Biochemist: The target is a DUF1684 domain-containing protein from the Terrabacteria group: MARTQESAVARWRRDKDRYFESSPDAPVEGPFAGLTYYPEDGAYAVEALLEPFDPPQTVWLTTSAGDAQPYRRYGRATFTLAGRTLQLTLFVPAHLASGEPERFFIPFRDATSGTETYGAGRYLEAGAATGGRVTLDFNYAYHPFCAYSARYRCPLPPAENHLGVPIRAGERLPDAPREG

The starting design is a 94-residue minibinder: MTEFERDLKRAKEILAKRGYKLRLGGKGLQVFDPGDEEGFNVKFGLPQLNQAVIFRDKSEEEIREILRERLREDIDIDDPELVDLMTRMIIYVR

Computed backbone of the complex, before any changes:
Amino acid sequence: MARTQESAVARWRRDKDRYFESSPDAPVEGPFAGLTYYPEDGAYAVEALLEPFDPPQTVWLTTSAGDAQPYRRYGRATFTLAGRTLQLTLFVPAHLASGEPERFFIPFRDATSGTETYGAGRYLEAGAATGGRVTLDFNYAYHPFCAYSARYRCPLPPAENHLGVPIRAGERLPDAPREG
Amino acid sequence: MTEFERDLKRAKEILAKRGYKLRLGGKGLQVFDPGDEEGFNVKFGLPQLNQAVIFRDKSEEEIREILRERLREDIDIDDPELVDLMTRMIIYVR
Repeated sequence: MARTQESAVARWRRDKDRYFESSPDAPVEGPFAGLTYYPEDGAYAVEALLEPFDPPQTVWLTTSAGDAQPYRRYGRATFTLAGRTLQLTLFVPAHLASGEPERFFIPFRDATSGTETYGAGRYLEAGAATGGRVTLDFNYAYHPFCAYSARYRCPLPPAENHLGVPIRAGERLPDAPREG
Repeated sequence: MTEFERDLKRAKEILAKRGYKLRLGGKGLQVFDPGDEEGFNVKFGLPQLNQAVIFRDKSEEEIREILRERLREDIDIDDPELVDLMTRMIIYVR
């Protein structure tokens, strides 16, 4: 069937499935069974006010392998979702020390973690800030590669990025198989 | 500017002359056509520049050969400077 009017999220999801199925860089070993997502929901694409820390601090995020990796705590993004004011700290790799970041890394947990989504949390990436604001589109939230293979060492979300509400957007765990 | 940042900047310049965008982020180092960098249309990837086990126990020479082969096969680039830059970036962060 032709795909002539596909949303950006739907295209991203199709491309991700193809990447996971066929790319030598994909994290899945063995047969690929597809990925599961929440339905697209425009309410989960929000604009956040970004307040950079001055100075940003280098912190060591614990990984899924028990060691740690260095990141710069760049700033705090404040946004509203479902009438709630929420905050997430945005990170960049520590060895990128200069200038305005082109992209942010946002490891987070929420109330779905460990039930509807991967228990160690999920990742979101965001583009450069414009006018002191950054778009956080949780429809692009994804499971770290360590969810698929223990050969990866993945940063775990720090406590400051543990949200107390469910973020029902982006990648999720498949439903349990139906018992007949 | 750190040596890693200098190498990354130079690698970006080399790839840009060939019409590619290089990004370093939560998915590691990835090379895209322009306009594809938000998704998974990755032309060449090191998904864990600092975490992938495939480079953790390899010699510098082994890394160089892997990168040379992959750049040639994946994006049709045969550039010894780019191979050197990427090799140094991997060694720096592992």

What does the site look like?

Structural biologist: The target's helices supply aromatics such as W12, Y19, F20 and F145, its strands supply Y71, R103, F105 and E125, and its loops include H95 to S98 and R151 to R153. Every structure and outcome here is computed, with no experiment behind it.

Biochemist: What happens with L24->A, G25->N and E37->R in the binder?

Structural biologist: They are predicted to impair binding severely, and no reliable pose emerges. The binder's strand residue L24 rests against target L96, which alanine may be too short to reach, though either loop edit could also be responsible.

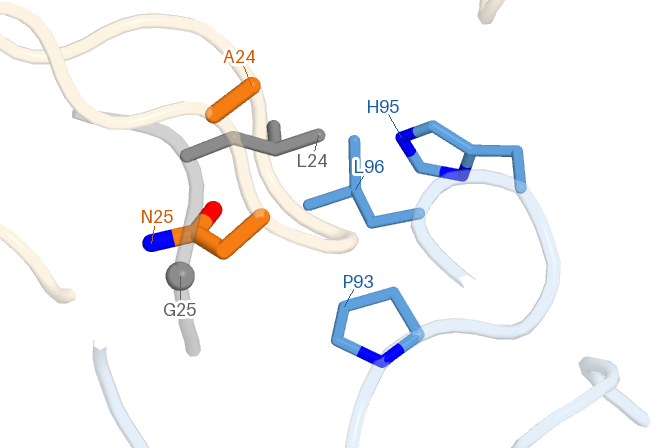
L24->A and G25->N near target P93, H95 and L96, with old side chains gray, new ones orange and target residues blue. The close-ups each come from a single predicted structure, whose polar contacts are dashed; the text goes by what most predictions agree on, which may be fewer bonds.

Biochemist: And G26->Q alone?

Structural biologist: It comes out level in the prediction, so the start remains the running best. The loop glycine's backbone hydrogen bond to target E125 gives way to a glutamine bonding to target Y71 and touching F105 and Y123, apparently an even trade.

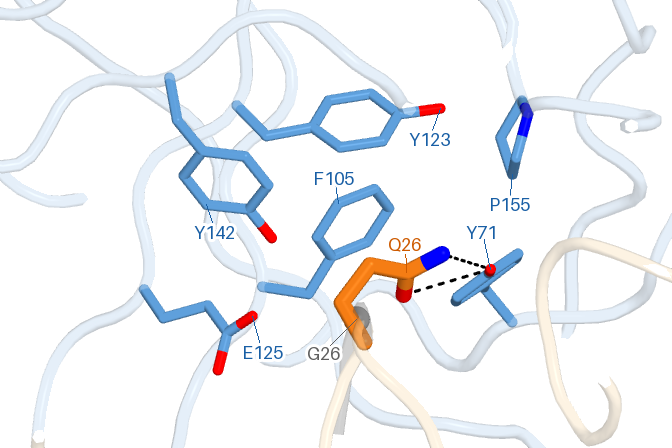
G26->Q with target Y71, F105, Y123, E125, Y142 and P155.

Biochemist: What about G26->Q with K27->W and E38->K?

Structural biologist: This variant is predicted to boost binding and becomes the running best. Binder K27 gives up its salt bridge to target E125, while the tryptophan nestles among target K16, Y19, F20, Y142 and F145, a largely aromatic patch suited to a broad ring. Binder Q26 bonds to both Y71 and E125, and position 38 loses its salt bridge to target R103. Since G26->Q alone is neutral, the gain seems to need at least one of the other edits.

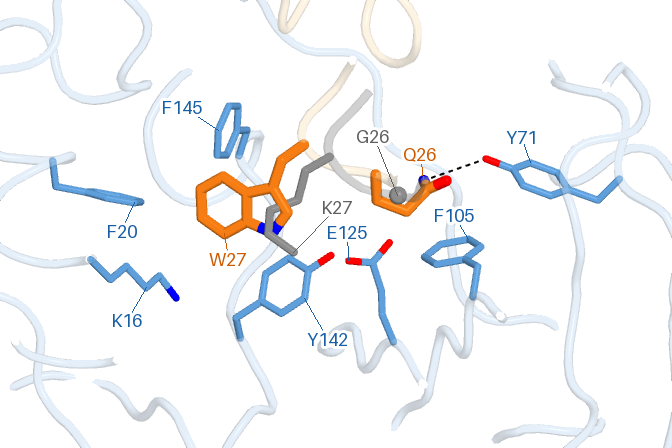
K27->W and G26->Q with target K16, F20, Y71, F105, E125, Y142 and F145.

Biochemist: How do F40->N, G45->K and A52->D fare?

Structural biologist: They come out behind in the prediction and are dropped. The binder's loop residue F40 lies across target W12, D15, K16 and Y19, whereas asparagine only skims that helix. Binder K45 finds no lasting partner, though D52 reaches target R153. Thinner packing may contribute, but no edit is isolated.

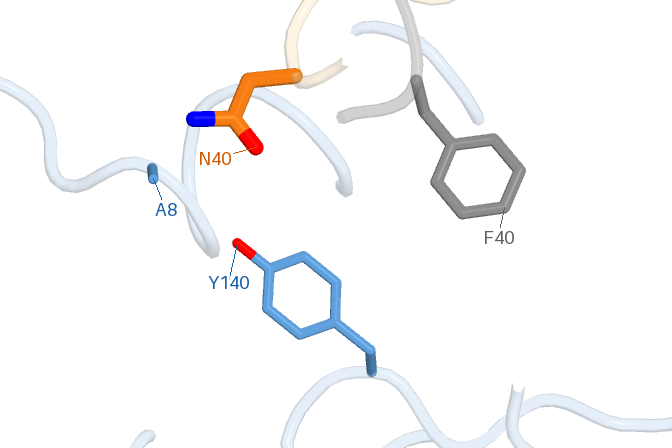
F40->N near target A8 and Y140, with the old binder superimposed on the new pose.

Biochemist: What of F4->N, R23->E and W27->V?

Structural biologist: Predicted binding is sharply diminished, with no trustworthy pose. Binder F4, in the first helix, loses the ring that covers target H95 and L96, and valine probably cannot fill the space W27 occupies. Glutamate at binder position 23 might suit the neighboring target R103 better than arginine does, but any benefit is hidden.

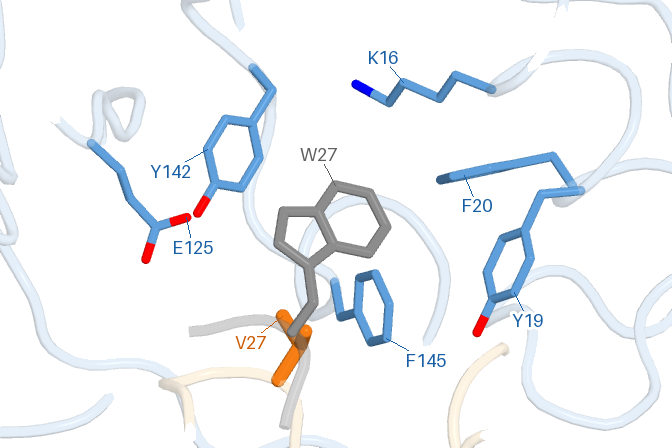
W27->V with target K16, Y19, F20, E125, Y142 and F145, the variant overlaid on the earlier design's pose.

Biochemist: And G25->S?

Structural biologist: That edit is predicted to improve binding and joins the running best. The loop glycine only grazes target R103 and E125, while serine settles against R103. Binder M1 also gains a backbone hydrogen bond to target S98. A small side chain may fill a gap or steady the loop.

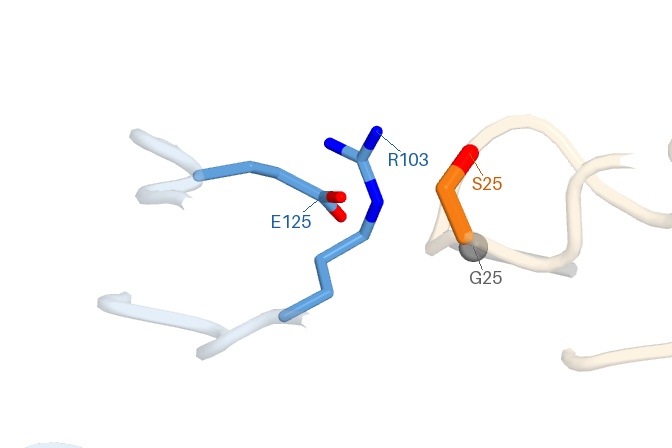
G25->S beside target R103 and E125.

Biochemist: What do G45->R, N50->G and V53->N do?

Structural biologist: They are predicted to impair binding, so the running best stands. The binder's loop residue V53 leans on target R151 and Y152, a contact the polar asparagine loses. Binder G50 makes a backbone hydrogen bond to target Q69, and R45 merely brushes Y19 and D25. The pose also moves, taking binder T2 and F4 off target H95, which may be part of the cost.

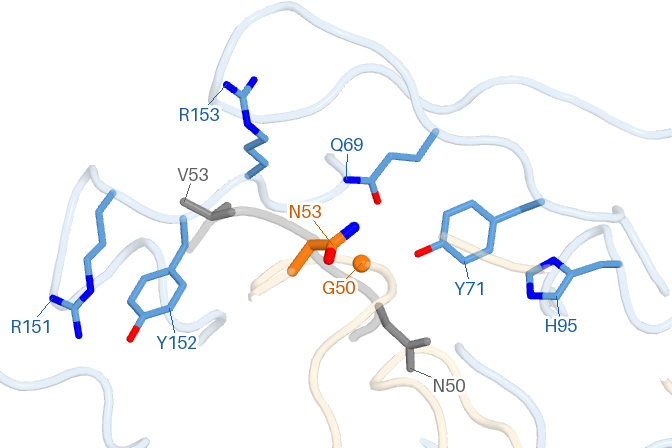
N50->G and V53->N with target Q69, Y71, H95, R151, Y152 and R153.

Biochemist: And G45->R with F40->G and Q48->M?

Structural biologist: This variant comes out ahead in the prediction and is the new running best. Binder R45, on a strand, now forms a salt bridge with target D15 and lies along Y19, both formerly touched by binder F40. Removing the ring plausibly makes room for arginine, although that pairing is not isolated. Binder M48 has no steady partner, and S25 swaps its contact with target R103 for a hydrogen bond to E125.

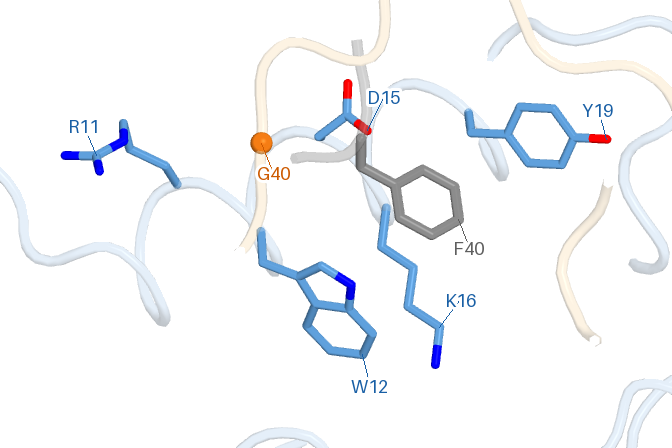
F40->G with target R11, W12, D15, K16 and Y19.

Biochemist: How about P34->E, N50->G and R72->K?

Structural biologist: They are predicted to diminish binding and are not kept. The binder's loop residue N50 touches target P155, while glycine makes only glancing contacts nearby. Binder S25 loses its bond to target E125, and Q51 leaves Y152. Binder positions 34 and 72 stay clear of the target.

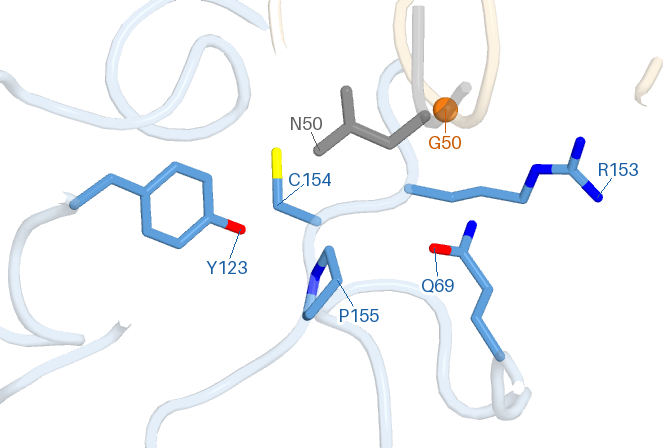
N50->G with target Q69, Y123, R153, C154 and P155.

Biochemist: And P34->E and N50->G with Y20->L?

Structural biologist: Predicted binding is essentially unchanged, as is the running best. Binder position 20 has no stable contact with either side chain, and the interface changes much as in the previous variant. The contacts don't explain the different outcomes.

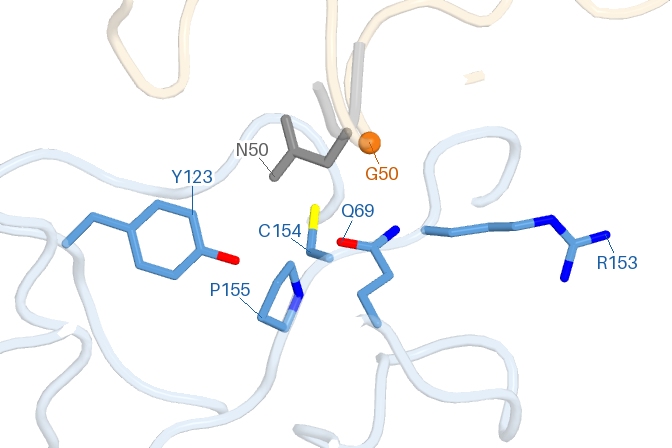
N50->G shown among target Q69, Y123, R153, C154 and P155.

Biochemist: What about R45->K, L49->Y and Q51->F?

Structural biologist: They come out even in the prediction and are not carried forward. Binder K45 preserves the salt bridge to target D15 and the contact with Y19, so either long cation seems to fit. In the binder's loop, Y49 keeps target P93 and adds a hydrogen bond to H95, while F51 keeps F145 but loses Y152. Gains and losses may cancel.

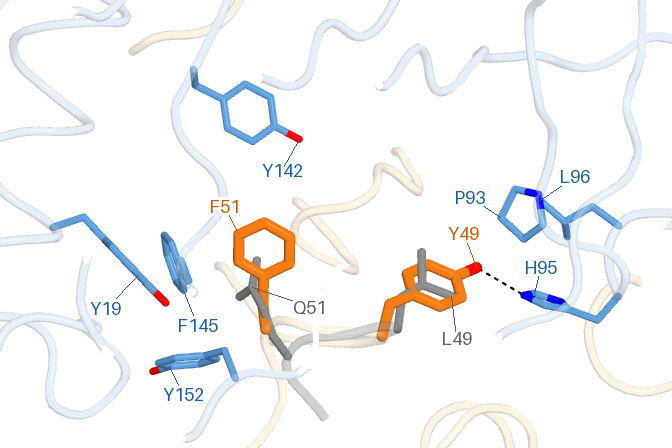
Q51->F and L49->Y with target Y19, P93, H95, L96, Y142, F145 and Y152.

Biochemist: What happens with T2->V, F4->M and E5->Q?

Structural biologist: The variant falls far behind in the prediction, without a credible pose. In the running best, binder T2 hydrogen-bonds to the backbone of target H95, F4 covers H95 and L96, and E5 bonds to A97 and S98. These modest edits remove a hydroxyl, a ring and a charge together, suggesting that this patch needs a close chemical match.

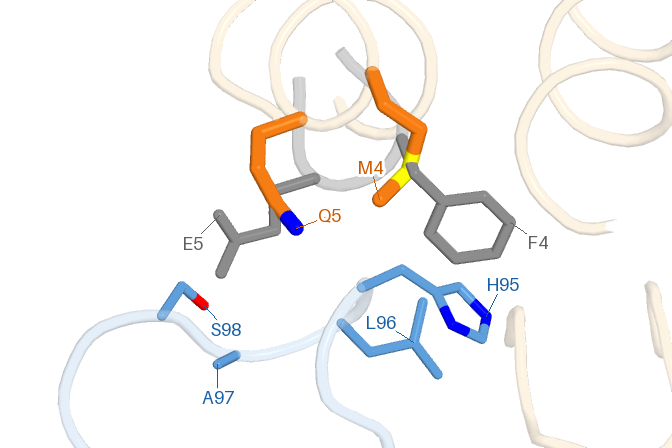
E5->Q and F4->M with target H95, L96, A97 and S98.

Biochemist: And E5->P, L49->E and R70->K?

Structural biologist: They are predicted to impair binding greatly. Binder P5 still touches target L96 and A97, but lacks glutamate's hydrogen bonds and may distort the first helix. Binder E49 trades target P93 for a bond to H95. The salt bridge from binder R70, in the second helix, to target D25 disappears, as does that from binder R45 to target D15. Any of these could contribute.

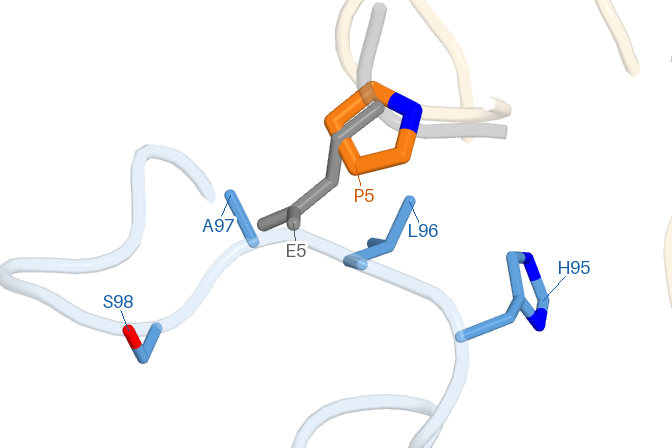
E5->P with target H95, L96, A97 and S98.

Biochemist: How do L49->G, R72->K and I77->V fare?

Structural biologist: They are predicted to boost binding, giving a new running best. Binder position 49 loses its contact with target P93, and positions 72 and 77 remain off the interface. Binder W27 regains target Y142, N50 meets R153, and V53 meets R151. Glycine might let its loop settle differently, but similar changes appear in variants that don't improve, so the contacts leave the gain unexplained.

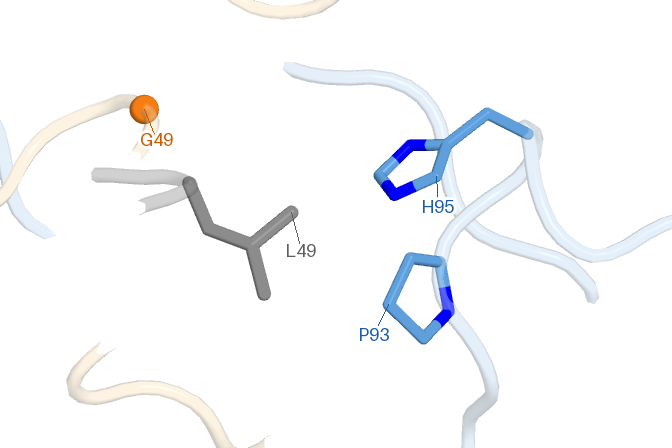
L49->G near target P93 and H95.

Biochemist: What about Q26->V, G39->V and G40->L?

Structural biologist: They come out far behind in the prediction and are discarded. Binder V26 touches target Y71, V92, P93 and F105, but the hydrogen bonds to Y71 and E125 are gone. Neither V39 nor L40 in the binder's loop finds a partner. The binder repositions, and its W27 leaves target K16. Lost polar contacts or added bulk at the glycines could be responsible.

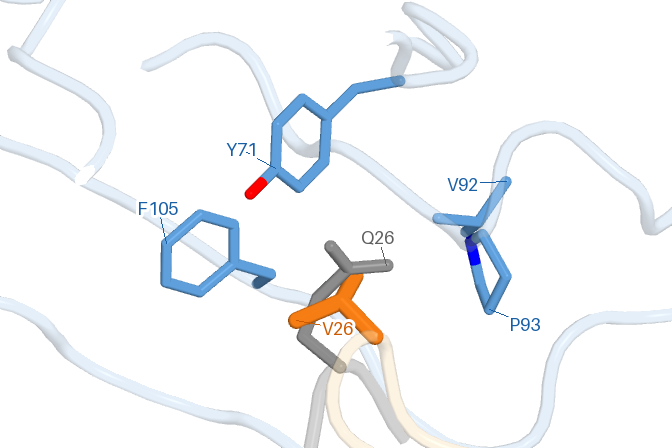
Q26->V with target Y71, V92, P93 and F105, the old binder superimposed on the new pose.

Biochemist: And F4->W, S25->V and V93->S?

Structural biologist: They are predicted to diminish binding markedly. Binder W4 still covers target H95 and L96, and V25 touches R103. In the binder's third helix, however, S93 loses valine's contact with H95, and neighboring Y92 loses it too. Weaker enclosure of that histidine is one possible cause.

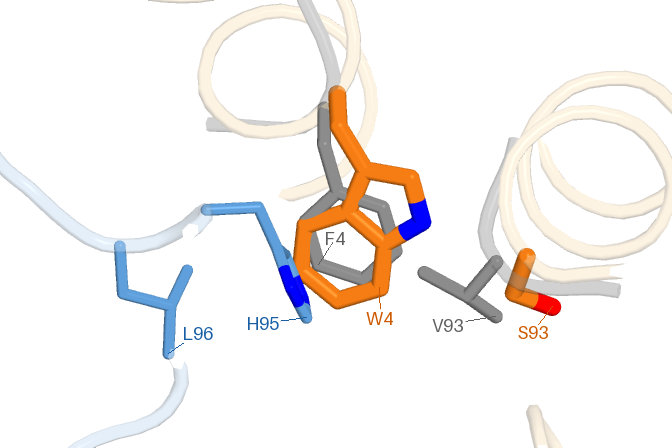
F4->W and V93->S with target H95 and L96.

Biochemist: Which design is best overall?

Structural biologist: The one carrying G25->S, G26->Q, K27->W, E38->K, F40->G, G45->R, Q48->M, L49->G, R72->K and I77->V. It comes out far ahead of the start in the prediction, with a confidently modelled interface.

Its sequence is: MTEFERDLKRAKEILAKRGYKLRLSQWGLQVFDPGDEKGGNVKFRLPMGNQAVIFRDKSEEEIREILRERLKEDIDVDDPELVDLMTRMIIYVR

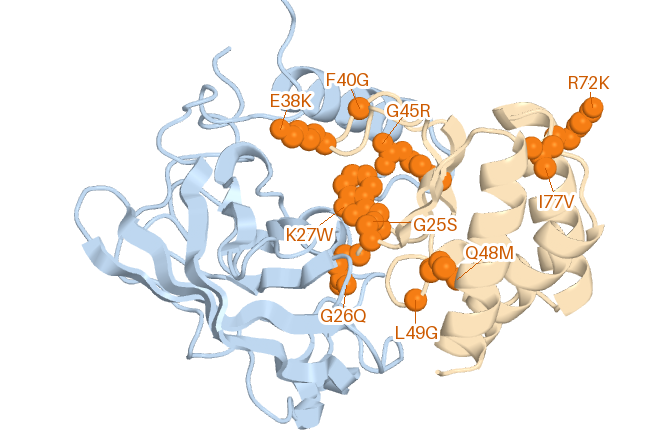
The whole final complex, with the target pale blue, the binder pale orange and side chains that differ from the start as orange spheres.

Biochemist: So what does this target want from a binder?

Structural biologist: The predictions favor surrounding target H95 and L96 with hydrophobic side chains, here binder F4, L24, Y92 and V93, while binder T2 and E5 hydrogen-bond to that loop's backbone. They favor a large aromatic at binder position 27 against target Y19, F20, Y142 and F145, with a small serine at 25 and a glutamine at 26 bonding to target Y71 and E125. A long cation at binder position 45 suits target D15 and Y19 when position 40 is glycine. Binder V53 against target R151 and Y152, and the salt bridges from binder K12 and R70 to target E102 and D25, round out the interface.

The predictions disfavor variants that disturb the binder's contacts with the H95 loop, shrink W27, or combine a nonpolar 26 with bulk at 39 and 40. Most edits come in groups, so these preferences are firmer for patches than for single residues.